Scientist: The target is a GIY-YIG domain-containing protein from Eubacteriales: MDRARKKELLQQFKEMKPEMGVYMFKSINTNTVYLGCDKNIKATINGDRFKLNSKNHRCKKLQKDWNENKEENFEIKMVEVLPYDKDESKVDYSEDLKILLEICKDRFIEENVEEI

The starting antibody Fv, numbered sequentially along each chain, is: VH: EVQLVESGGGLVQPGGSLRLSCAASYFNISGHALNWVRQAPGKGLEWVGEIKQDGNDETTHYAESVKGRFTISRDDSKNSLYLQMNSLKTEDTAVYYCARGPNWFLGRRLPGGKRNPWGQGTTVTVSS VL: DIVMTQTPLSLSVTPGQPASISCKSSQSLLDDRGINLLNWVLQKPGQSPQRLIYEGSNRGSGVPDRFSGSGSGTDFTLKISRVEAEDVGVYYCMQDYDLLTFGQGTKLEIK

Structure prediction before any mutation:
Amino acid sequence: MDRARKKELLQQFKEMKPEMGVYMFKSINTNTVYLGCDKNIKATINGDRFKLNSKNHRCKKLQKDWNENKEENFEIKMVEVLPYDKDESKVDYSEDLKILLEICKDRFIEENVEEI
Amino acid sequence: EVQLVESGGGLVQPGGSLRLSCAASYFNISGHALNWVRQAPGKGLEWVGEIKQDGNDETTHYAESVKGRFTISRDDSKNSLYLQMNSLKTEDTAVYYCARGPNWFLGRRLPGGKRNPWGQGTTVTVSS
Amino acid sequence: DIVMTQTPLSLSVTPGQPASISCKSSQSLLDDRGINLLNWVLQKPGQSPQRLIYEGSNRGSGVPDRFSGSGSGTDFTLKISRVEAEDVGVYYCMQDYDLLTFGQGTKLEIK
């Protein structure tokens, strides 16, 4: 690996901050939503897809719906972003993520979508 | 469903006082900015004032036409918003609505949702 | 205070035809996340106001898809693709970027 390419890869790693926040799997057929929060939403969604495809997801209602109606029945996306603090020493966002998750849950309840 | 219900309107003489209430149902008013809006007969909608909670601090803002005469307060335990109106004038005659504003988190406003209904309003008539 | 200016103030439309209402703000309503804090509100005769559009282009619950909002920054448009009799009323643009302010209203009538 030449020096210029190594410098490019190091710069890409320094600029990586995975998007964190609240994500959903929302079922069209059942009008239900599965919500979660994490510091790396893209990785968590992909991990949940893998578990659902392997019939190994811990949410039994979500797993049943996935098996019966397949992925195209779901809207899968980030619901809200939690921005990183300007103070780069802050690394624990678990409490903020949980509060944001509850706010998002309330939003779906107001819209008559059942949380699973 | 999210619901706002205004009450406390009536007939009052100039210089009098009246207290309006707005009861919220099916959501907690905590974290929301809350507004009073009025509509004089045959006129458009006019903002009256706002109360917003930012952490432990409550802030209020008022339209210039009511500043010093009107006071907004909230009681989270009763899930209610209030408007105390003093030194009333004939130009304060209007239907008064409460309106839910955005939710706030960590000094930021959060995006709204599909449901944000207005209440029915309560009528205040200021006349001799 | 942010001033909201609507045009036209009155609009007479044949049923089935489109309608368009313009709203201009005295300053940008675009927040730091790229969201336009502009709403459209309809007040039908004898009724309380109801929100049609929030955040520039999102339809509220139960709002027919013939209503659409567009624009950004200071210039916004509400369009009705096919006006129906129940669309009669006064349309207000309303900003919630800094407090609340309303446009003057646009009265929609059927001719």
């Amino acid at each position: 690996m030449d020096r210029a390419r190594k410098k490019e890869l190091l710069q890409q790693f320094k600029e990586m901050k995975p998007e964190m926040g609240v994500y959903m799997f929302k079922s069209i057929n059942t009008n239900t939503v599965y919500l979660g929060c994490d510091k790396n939403i893209k990785a968590t969604i992909n991990g949940d897809r893998f578990k659902l495809n392997s019939k190994n997801h811990r949410c039994k209602k979500l797993q049943k719906d996935w098996n019966e109606n397949k992925e195209e029945n779901f809207e899968i996306k980030m619901v809200e972003v939690l921005p990183y603090d300007k103070d780069e020493s802050k690394v624990d966002y678990s409490e903020d993520l949980k509060i944001l998750l509850e706010i998002c849950k309330d939003r779906f309840i107001e819209e008559n979508v059942e949380e699973i | 469903e999210v619901q706002l219900v205004e009450s406390g309107g009536g007939l009052v003489q100039p210089g009098g006082s009246l207290r309006l209430s707005c009861a919220a149902s099916y959501f907690n008013i905590s974290g929301h900015a809350l507004n009073w809006v009025r509509q004089a007969p045959g006129k458009g909608l006019e903002w009256v004032g706002e109360i917003k909670q930012d952490g432990n601090d409550e802030t209020t803002h008022y339209a210039e036409s009511v500043k010093g005469r009107f006071t907004i307060s909230r009681d989270d335990s009763k899930n209610s918003l209030y408007l105390q109106m003093n030194s009333l004038k004939t130009e304060d005659t209007a239907v008064y609505y409460c309106a839910r504003g955005p939710n706030w988190f960590l000094g930021r406003r959060l995006p709204g949702g599909k449901r944000n209904p207005w209440g029915q309003g309560t009528t205040v008539t200021v006349s001799s | 205070d942010i001033v909201m200016t609507q045009t036209p103030l009155s609009l007479s439309v044949t049923p089935g035809q489109p309608a368009s209402i313009s709203c201009k703000s005295s300053q940008s309503l675009l927040d730091d996340r790229g969201i336009n804090l502009l709403n459209w509100v309809l007040q039908k005769p004898g009724q309380s106001p109801q929100r049609l559009i929030y955040e520039g282009s999102n339809r509220g619950s139960g709002v027919p898809d013939r209503f659409s909002g567009s624009g950004s920054g200071t210039d916004f448009t509400l369009k009705i693709s096919r006006v129906e009799a129940e669309d009669v009323g006064v349309y207000y643009c309303m900003q919630d970027y800094d407090l609340l302010t309303f446009g003057q209203g646009t009265k929609l009538e059927i001719k």

Colleague: All structures and binding effects here are model predictions, so experiments might show something different.

Scientist: Does glutamate in place of heavy-chain Pro111, in CDR-H3, make this a weaker binder?

Colleague: No, it is predicted to be stronger, and becomes the baseline. Proline rests against target Glu80. Glutamate makes a backbone hydrogen bond to that residue and a salt bridge to target Arg107. These gains seem to outweigh placing its negative charge near Glu80.

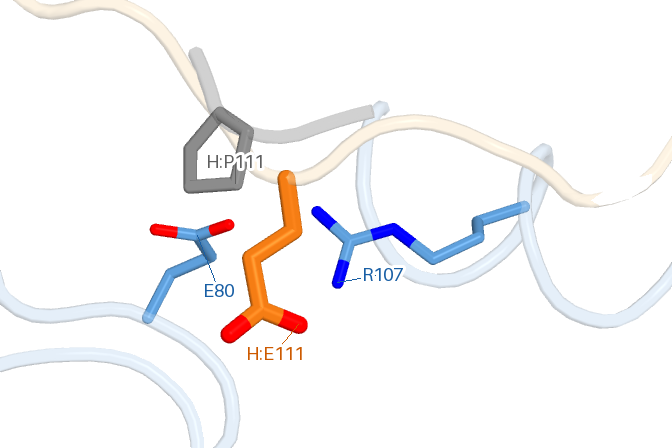
Glutamate (orange) in place of heavy-chain Pro111 (gray), with target Glu80 and Arg107 (blue). Each close-up shows one of several predicted models, with close polar atoms joined by dashes; the text goes by what most predictions agree on, which may be fewer bonds.

Scientist: Evaluate leucine in place of heavy-chain Arg108, in the same loop: better binder, worse, or equivalent?

Colleague: Better, by prediction, so it is kept. Both side chains lie against target Pro83, whose nonpolar ring probably suits leucine better. Elsewhere, target Glu111 gains a salt bridge with heavy-chain Arg115 and a hydrogen bond with light-chain Ser61, but loses its packing with heavy-chain Lys114. Heavy-chain Glu111 gives up both its backbone bond and its like-charge encounter with target Glu80.

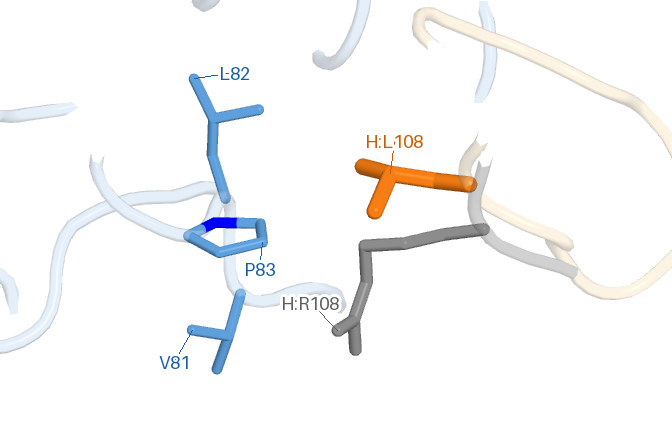
Leucine in place of heavy-chain Arg108, with target Val81, Leu82 and Pro83.

Scientist: Would glutamate in place of heavy-chain Leu110 give weaker binding than the baseline, or stronger?

Colleague: Far weaker, the prediction says. This CDR-H3 leucine touches target Glu80 and the helix residues Leu100 and Ile103. The variant has no reliable pose, but a carboxylate would presumably be unwelcome between hydrophobic side chains and another acid. Leucine stays.

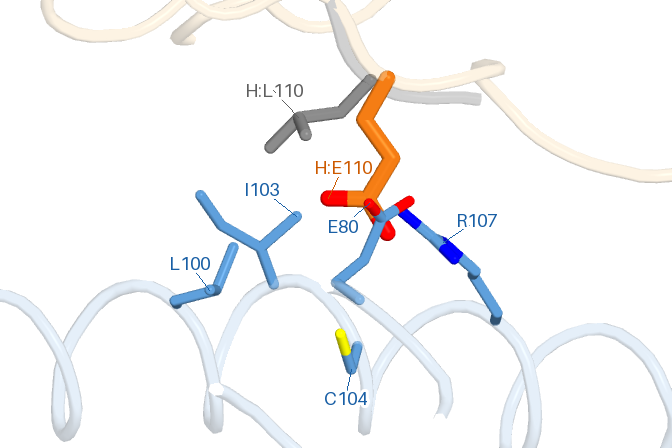
Glutamate in place of heavy-chain Leu110, overlaid on the earlier pose, with target Glu80, Leu100 and Ile103.

Scientist: Do asparagines in place of heavy-chain Arg100 and Arg115, both in CDR-H3, weaken binding?

Colleague: Yes, predicted binding is much weaker, and both arginines stay. In the baseline, Arg100 forms a salt bridge with target Glu110, while Arg115 lies against target Glu110 and Glu111 and pairs with the latter's charge. The variant cannot be placed with confidence. Losing positive charge beside these acids is a plausible cause, though this step does not separate the two substitutions.

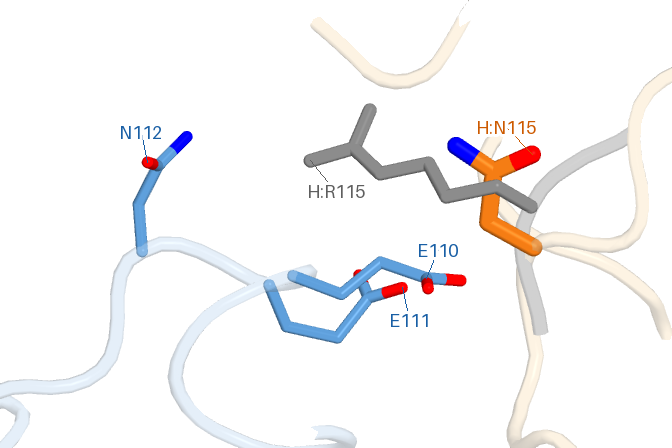
Asparagine in place of heavy-chain Arg115, overlaid on the earlier pose, with target Glu110, Glu111 and Asn112.

Scientist: Evaluate glycine in place of heavy-chain Arg115 alone: better, worse, or equivalent?

Colleague: A worse binder, as modelled, so it is dropped. Glycine and heavy-chain Lys114 make backbone hydrogen bonds to target Glu110, and Lys114 now touches target Glu111. That apparently does not repay the loss of arginine's packing and salt bridge, along with the light-chain Ser61 hydrogen bond.

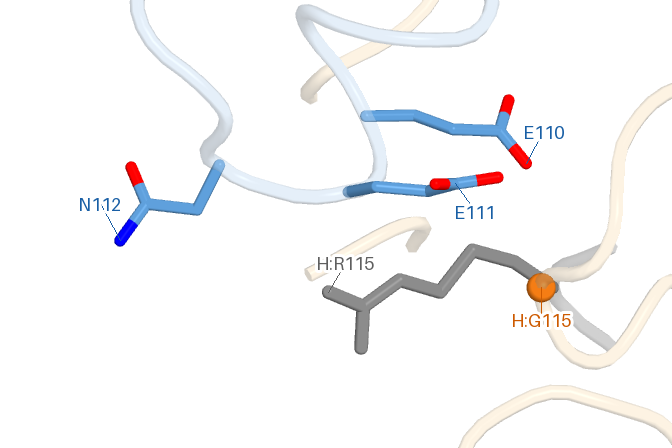
Glycine in place of heavy-chain Arg115, with target Glu110, Glu111 and Asn112.

Scientist: Would arginine in place of heavy-chain Asn103, together with that glycine in place of Arg115, bind weaker or stronger?

Colleague: Probably neither; the prediction is roughly equal, and the baseline stands. Glycine has no lasting target contact, and the light-chain Ser61 bond is again lost. Arginine at CDR-H3 position 103 settles against target Ile103, which asparagine only grazes. Since glycine alone does worse, this added packing may offset its cost.

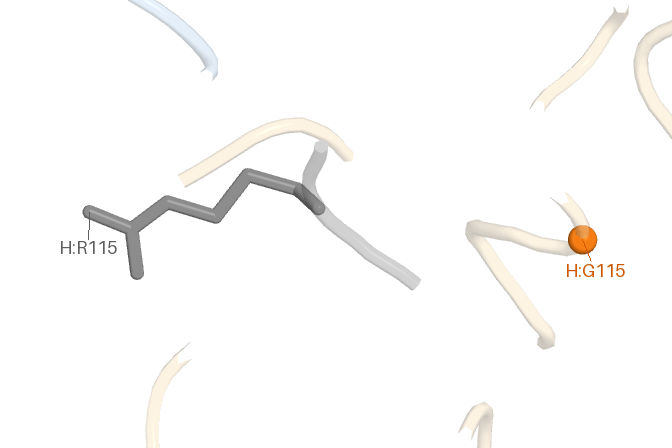
Glycine in place of heavy-chain Arg115, with the old binder overlaid on the new pose and no target residue near enough to draw.

Scientist: Do glutamine in place of heavy-chain Glu111 and serine in place of heavy-chain Gly113 make a weaker binder?

Colleague: No, a stronger one is predicted, and both join the baseline. The old residues scarcely reach the target. Glutamine lies against target Glu80, hydrogen-bonds to the backbone of target Val79, and uses its own backbone to bond with target Glu80 and Arg107. Serine touches Arg107 and hydrogen-bonds to target Glu110 and Glu111. Target Glu111 also trades its contacts with heavy-chain Arg115 and light-chain Ser61 for contacts with heavy-chain Lys114. Neutral hydrogen-bonding groups seem to suit this acidic surface, but neither substitution can take sole credit.

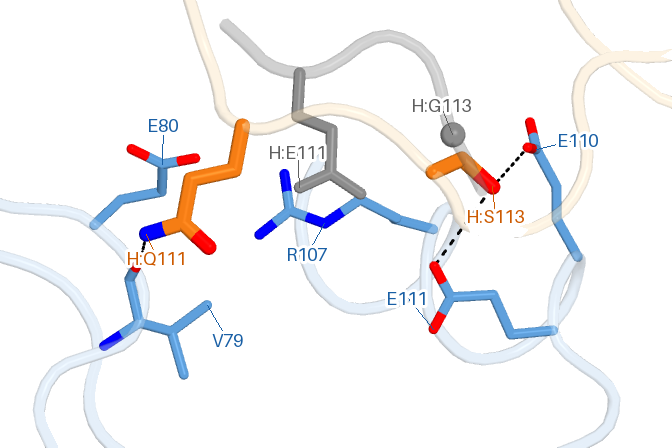
Glutamine and serine in place of heavy-chain Glu111 and Gly113, with target Val79, Glu80, Arg107, Glu110 and Glu111.

Scientist: How do methionine in place of heavy-chain Asn103 and histidine in place of heavy-chain Phe105 rate: better, worse, or equivalent?

Colleague: Far worse in predicted binding, so neither is kept. The CDR-H3 phenylalanine covers target Asp96, Ile99, Leu100 and Ile103. Histidine still touches the last three and hydrogen-bonds to the Asp96 backbone, while methionine reaches Ile103. Heavy-chain Ser113 and Arg115 lose their packing against target Arg107 and Glu110, respectively. A smaller, polar ring probably fits this hydrophobic patch poorly, though methionine may share the blame.

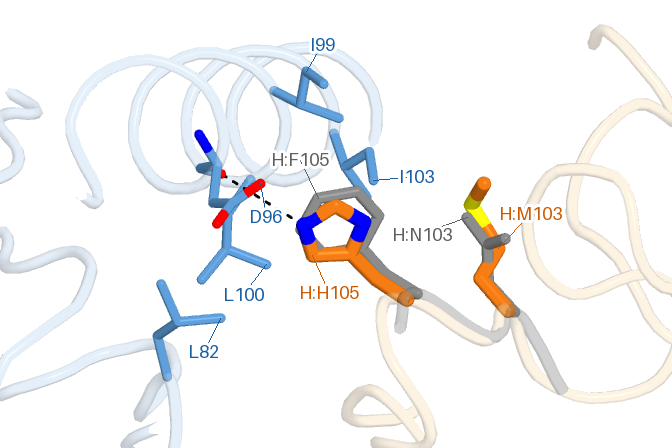
Methionine and histidine in place of heavy-chain Asn103 and Phe105, with target Asp96, Ile99, Leu100 and Ile103.

Scientist: Would glutamine in place of heavy-chain Leu110, with aspartate in place of heavy-chain Gly112, bind weaker or stronger?

Colleague: Much weaker is the expectation, and the baseline is unchanged. With no dependable pose, the new contacts are unknown. Glutamine puts a polar group where leucine meets target Leu100 and Ile103. Aspartate adds bulk and charge where glycine just brushes target Arg107 and Glu111. Either could be costly.

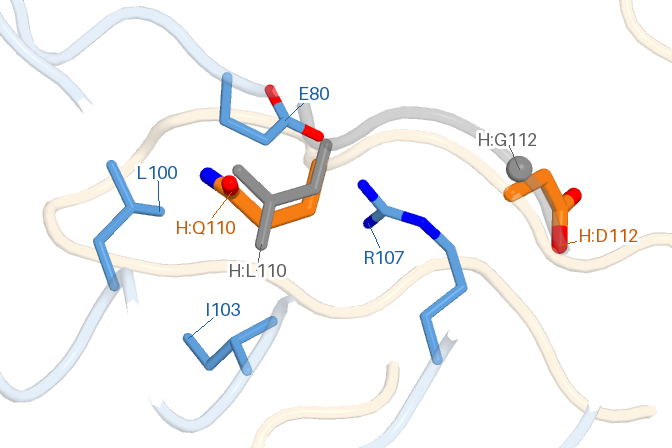
Glutamine and aspartate in place of heavy-chain Leu110 and Gly112, with target Glu80, Leu100, Ile103 and Arg107.

Scientist: Do tyrosine in place of heavy-chain Phe105 and valine in place of heavy-chain Leu110 weaken binding?

Colleague: Yes, modelled binding is weaker, and both are set aside. Tyrosine adds a hydrogen bond to target Asp96, but both positions lose target Leu100, which heavy-chain Leu108 now touches. Heavy-chain Asn103 gains contact with target Ile103. Heavy-chain Gln111 bonds differently to target Arg107 and loses its bond to target Val79 and its packing against Glu80. Poorer coverage of Leu100 may matter, but the two effects are not separated.

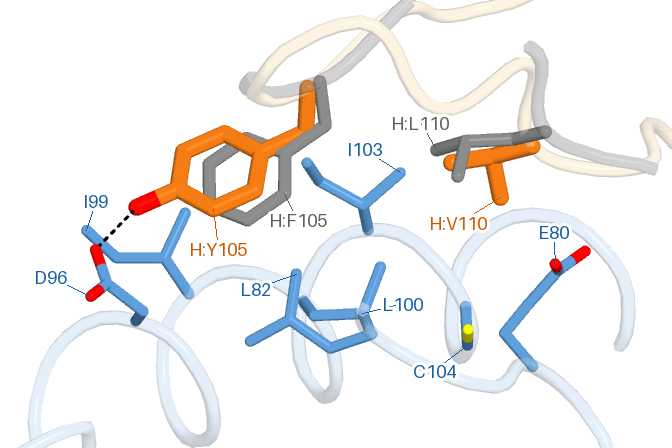
Tyrosine and valine in place of heavy-chain Phe105 and Leu110, with target Glu80, Asp96, Ile99, Leu100 and Ile103.

Scientist: Evaluate valine in place of heavy-chain Phe105: better, worse, or equivalent?

Colleague: A far worse binder, by computation. Valine keeps target Ile103 but loses Asp96, Ile99 and Leu100, and heavy-chain Arg115 no longer rests against target Glu110. Being hydrophobic seems insufficient without the ring's reach along the helix. Phenylalanine remains.

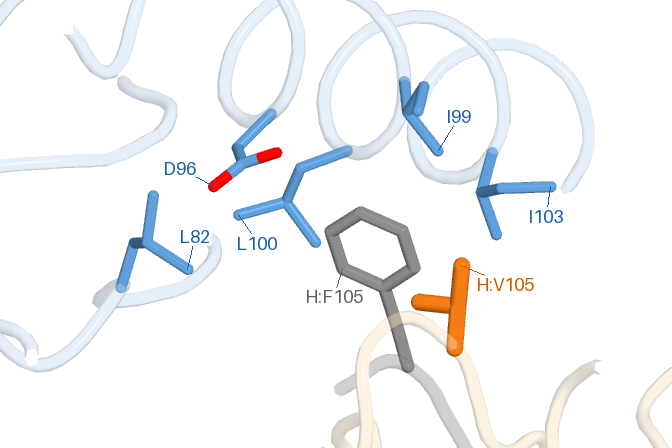
Valine in place of heavy-chain Phe105, with target Asp96, Ile99, Leu100 and Ile103.

Scientist: Would arginine in place of heavy-chain Gln111 bind weaker than the baseline, or stronger?

Colleague: Stronger, according to the prediction, and it is carried forward. Arginine retains the backbone bonds to target Glu80 and Arg107 and the packing against Glu80, while the bond to target Val79 disappears. The contacts alone do not explain the gain. Positive charge near Glu80 may help, although no salt bridge appears.

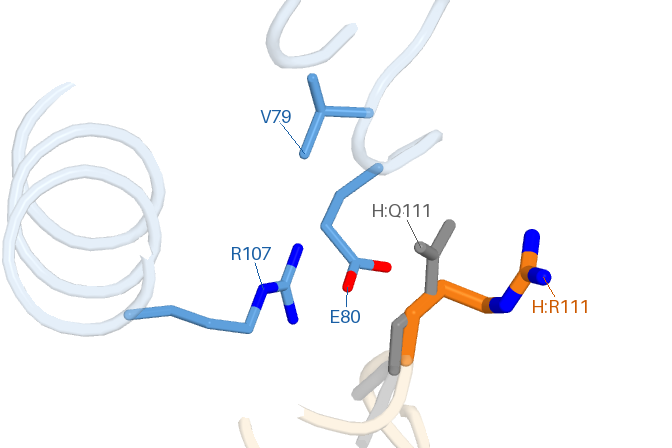
Arginine in place of heavy-chain Gln111, with target Val79, Glu80 and Arg107.

Scientist: Does tryptophan in place of heavy-chain Phe105 make a weaker binder?

Colleague: Yes, it is predicted to be weaker, and is not adopted. Tryptophan touches the same target residues as phenylalanine, but heavy-chain Leu106 loses target Asp96 and heavy-chain Leu110 loses target Leu100. The larger ring may push its neighbours away from the helix.

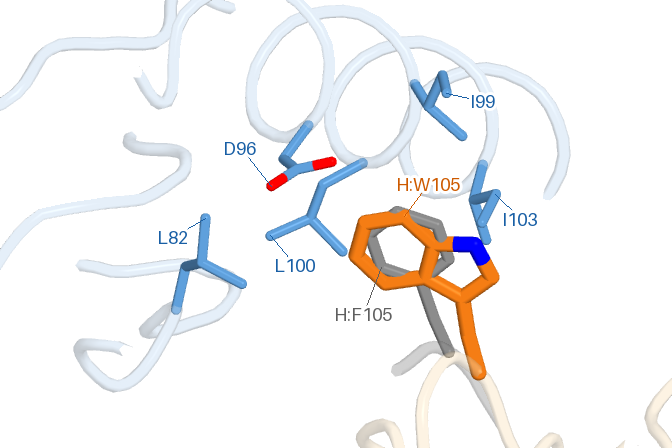
Tryptophan in place of heavy-chain Phe105, with target Asp96, Ile99, Leu100 and Ile103.

Scientist: Is tyrosine in place of heavy-chain Leu110 better, worse, or equivalent?

Colleague: Far worse in computed binding, so leucine stays. Tyrosine keeps target Glu80 and Leu100 but loses Ile103, which heavy-chain Asn103 now touches. Heavy-chain Phe105, Arg111 and Ser113 lose their packing against target Leu100, Glu80 and Arg107, respectively. The ring's bulk probably disturbs the fit of the surrounding loop.

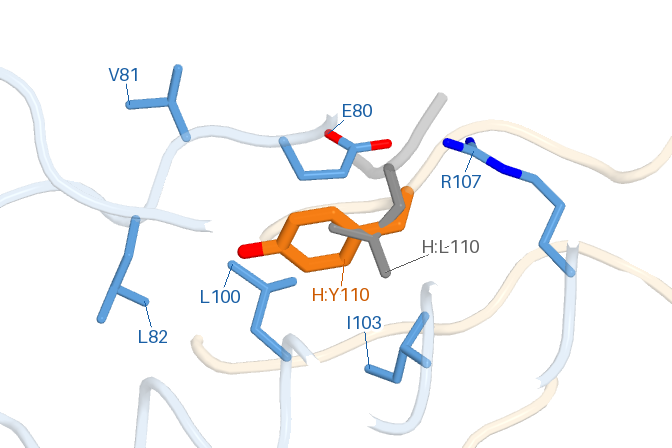
Tyrosine in place of heavy-chain Leu110, with target Glu80, Leu100, Ile103 and Arg107.

Scientist: Which design ranks best overall?

Colleague: The one with leucine in place of heavy-chain Arg108, arginine in place of Pro111 and serine in place of Gly113. It is predicted to bind far better than the start, with a confidently modelled interface: VH: EVQLVESGGGLVQPGGSLRLSCAASYFNISGHALNWVRQAPGKGLEWVGEIKQDGNDETTHYAESVKGRFTISRDDSKNSLYLQMNSLKTEDTAVYYCARGPNWFLGLRLRGSKRNPWGQGTTVTVSS VL: DIVMTQTPLSLSVTPGQPASISCKSSQSLLDDRGINLLNWVLQKPGQSPQRLIYEGSNRGSGVPDRFSGSGSGTDFTLKISRVEAEDVGVYYCMQDYDLLTFGQGTKLEIK

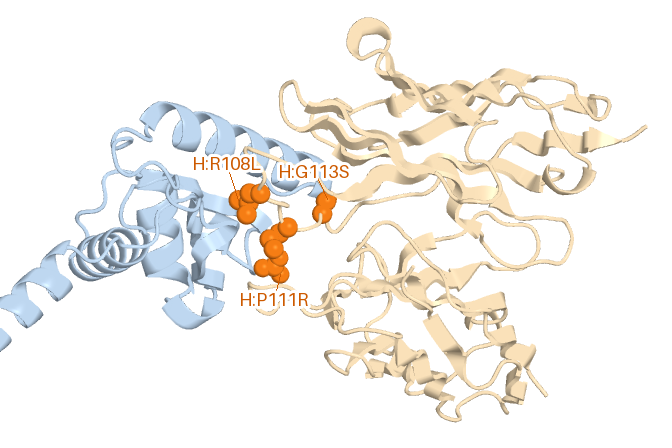
The final complex, with the target pale blue, the binder pale orange and the side chains that differ from the start as orange spheres.

Scientist: What does this target want from a binder?

Colleague: The predictions favor a CDR-H3 that covers the target's hydrophobic helix face, around Ile99, Leu100 and Ile103, with closely fitting nonpolar side chains: phenylalanine at heavy-chain 105 and leucine at 110. Beside them, heavy-chain Leu106 meets target Asp96, and leucine at heavy-chain 108 is preferred to arginine against target Pro83.

At the acidic edges, they favor positive or hydrogen-bonding residues. Heavy-chain Arg111 sits against target Glu80, while heavy-chain Arg100, Ser113, Lys114 and Arg115 engage the target's Glu110 and Glu111 patch, though serine's benefit is seen only in a paired substitution.

They argue against removing the arginines facing that patch, and against smaller, bulkier or more polar residues at heavy-chain 105 and 110. Every variant that alters either of those two positions ranks lower, even when it gains a hydrogen bond.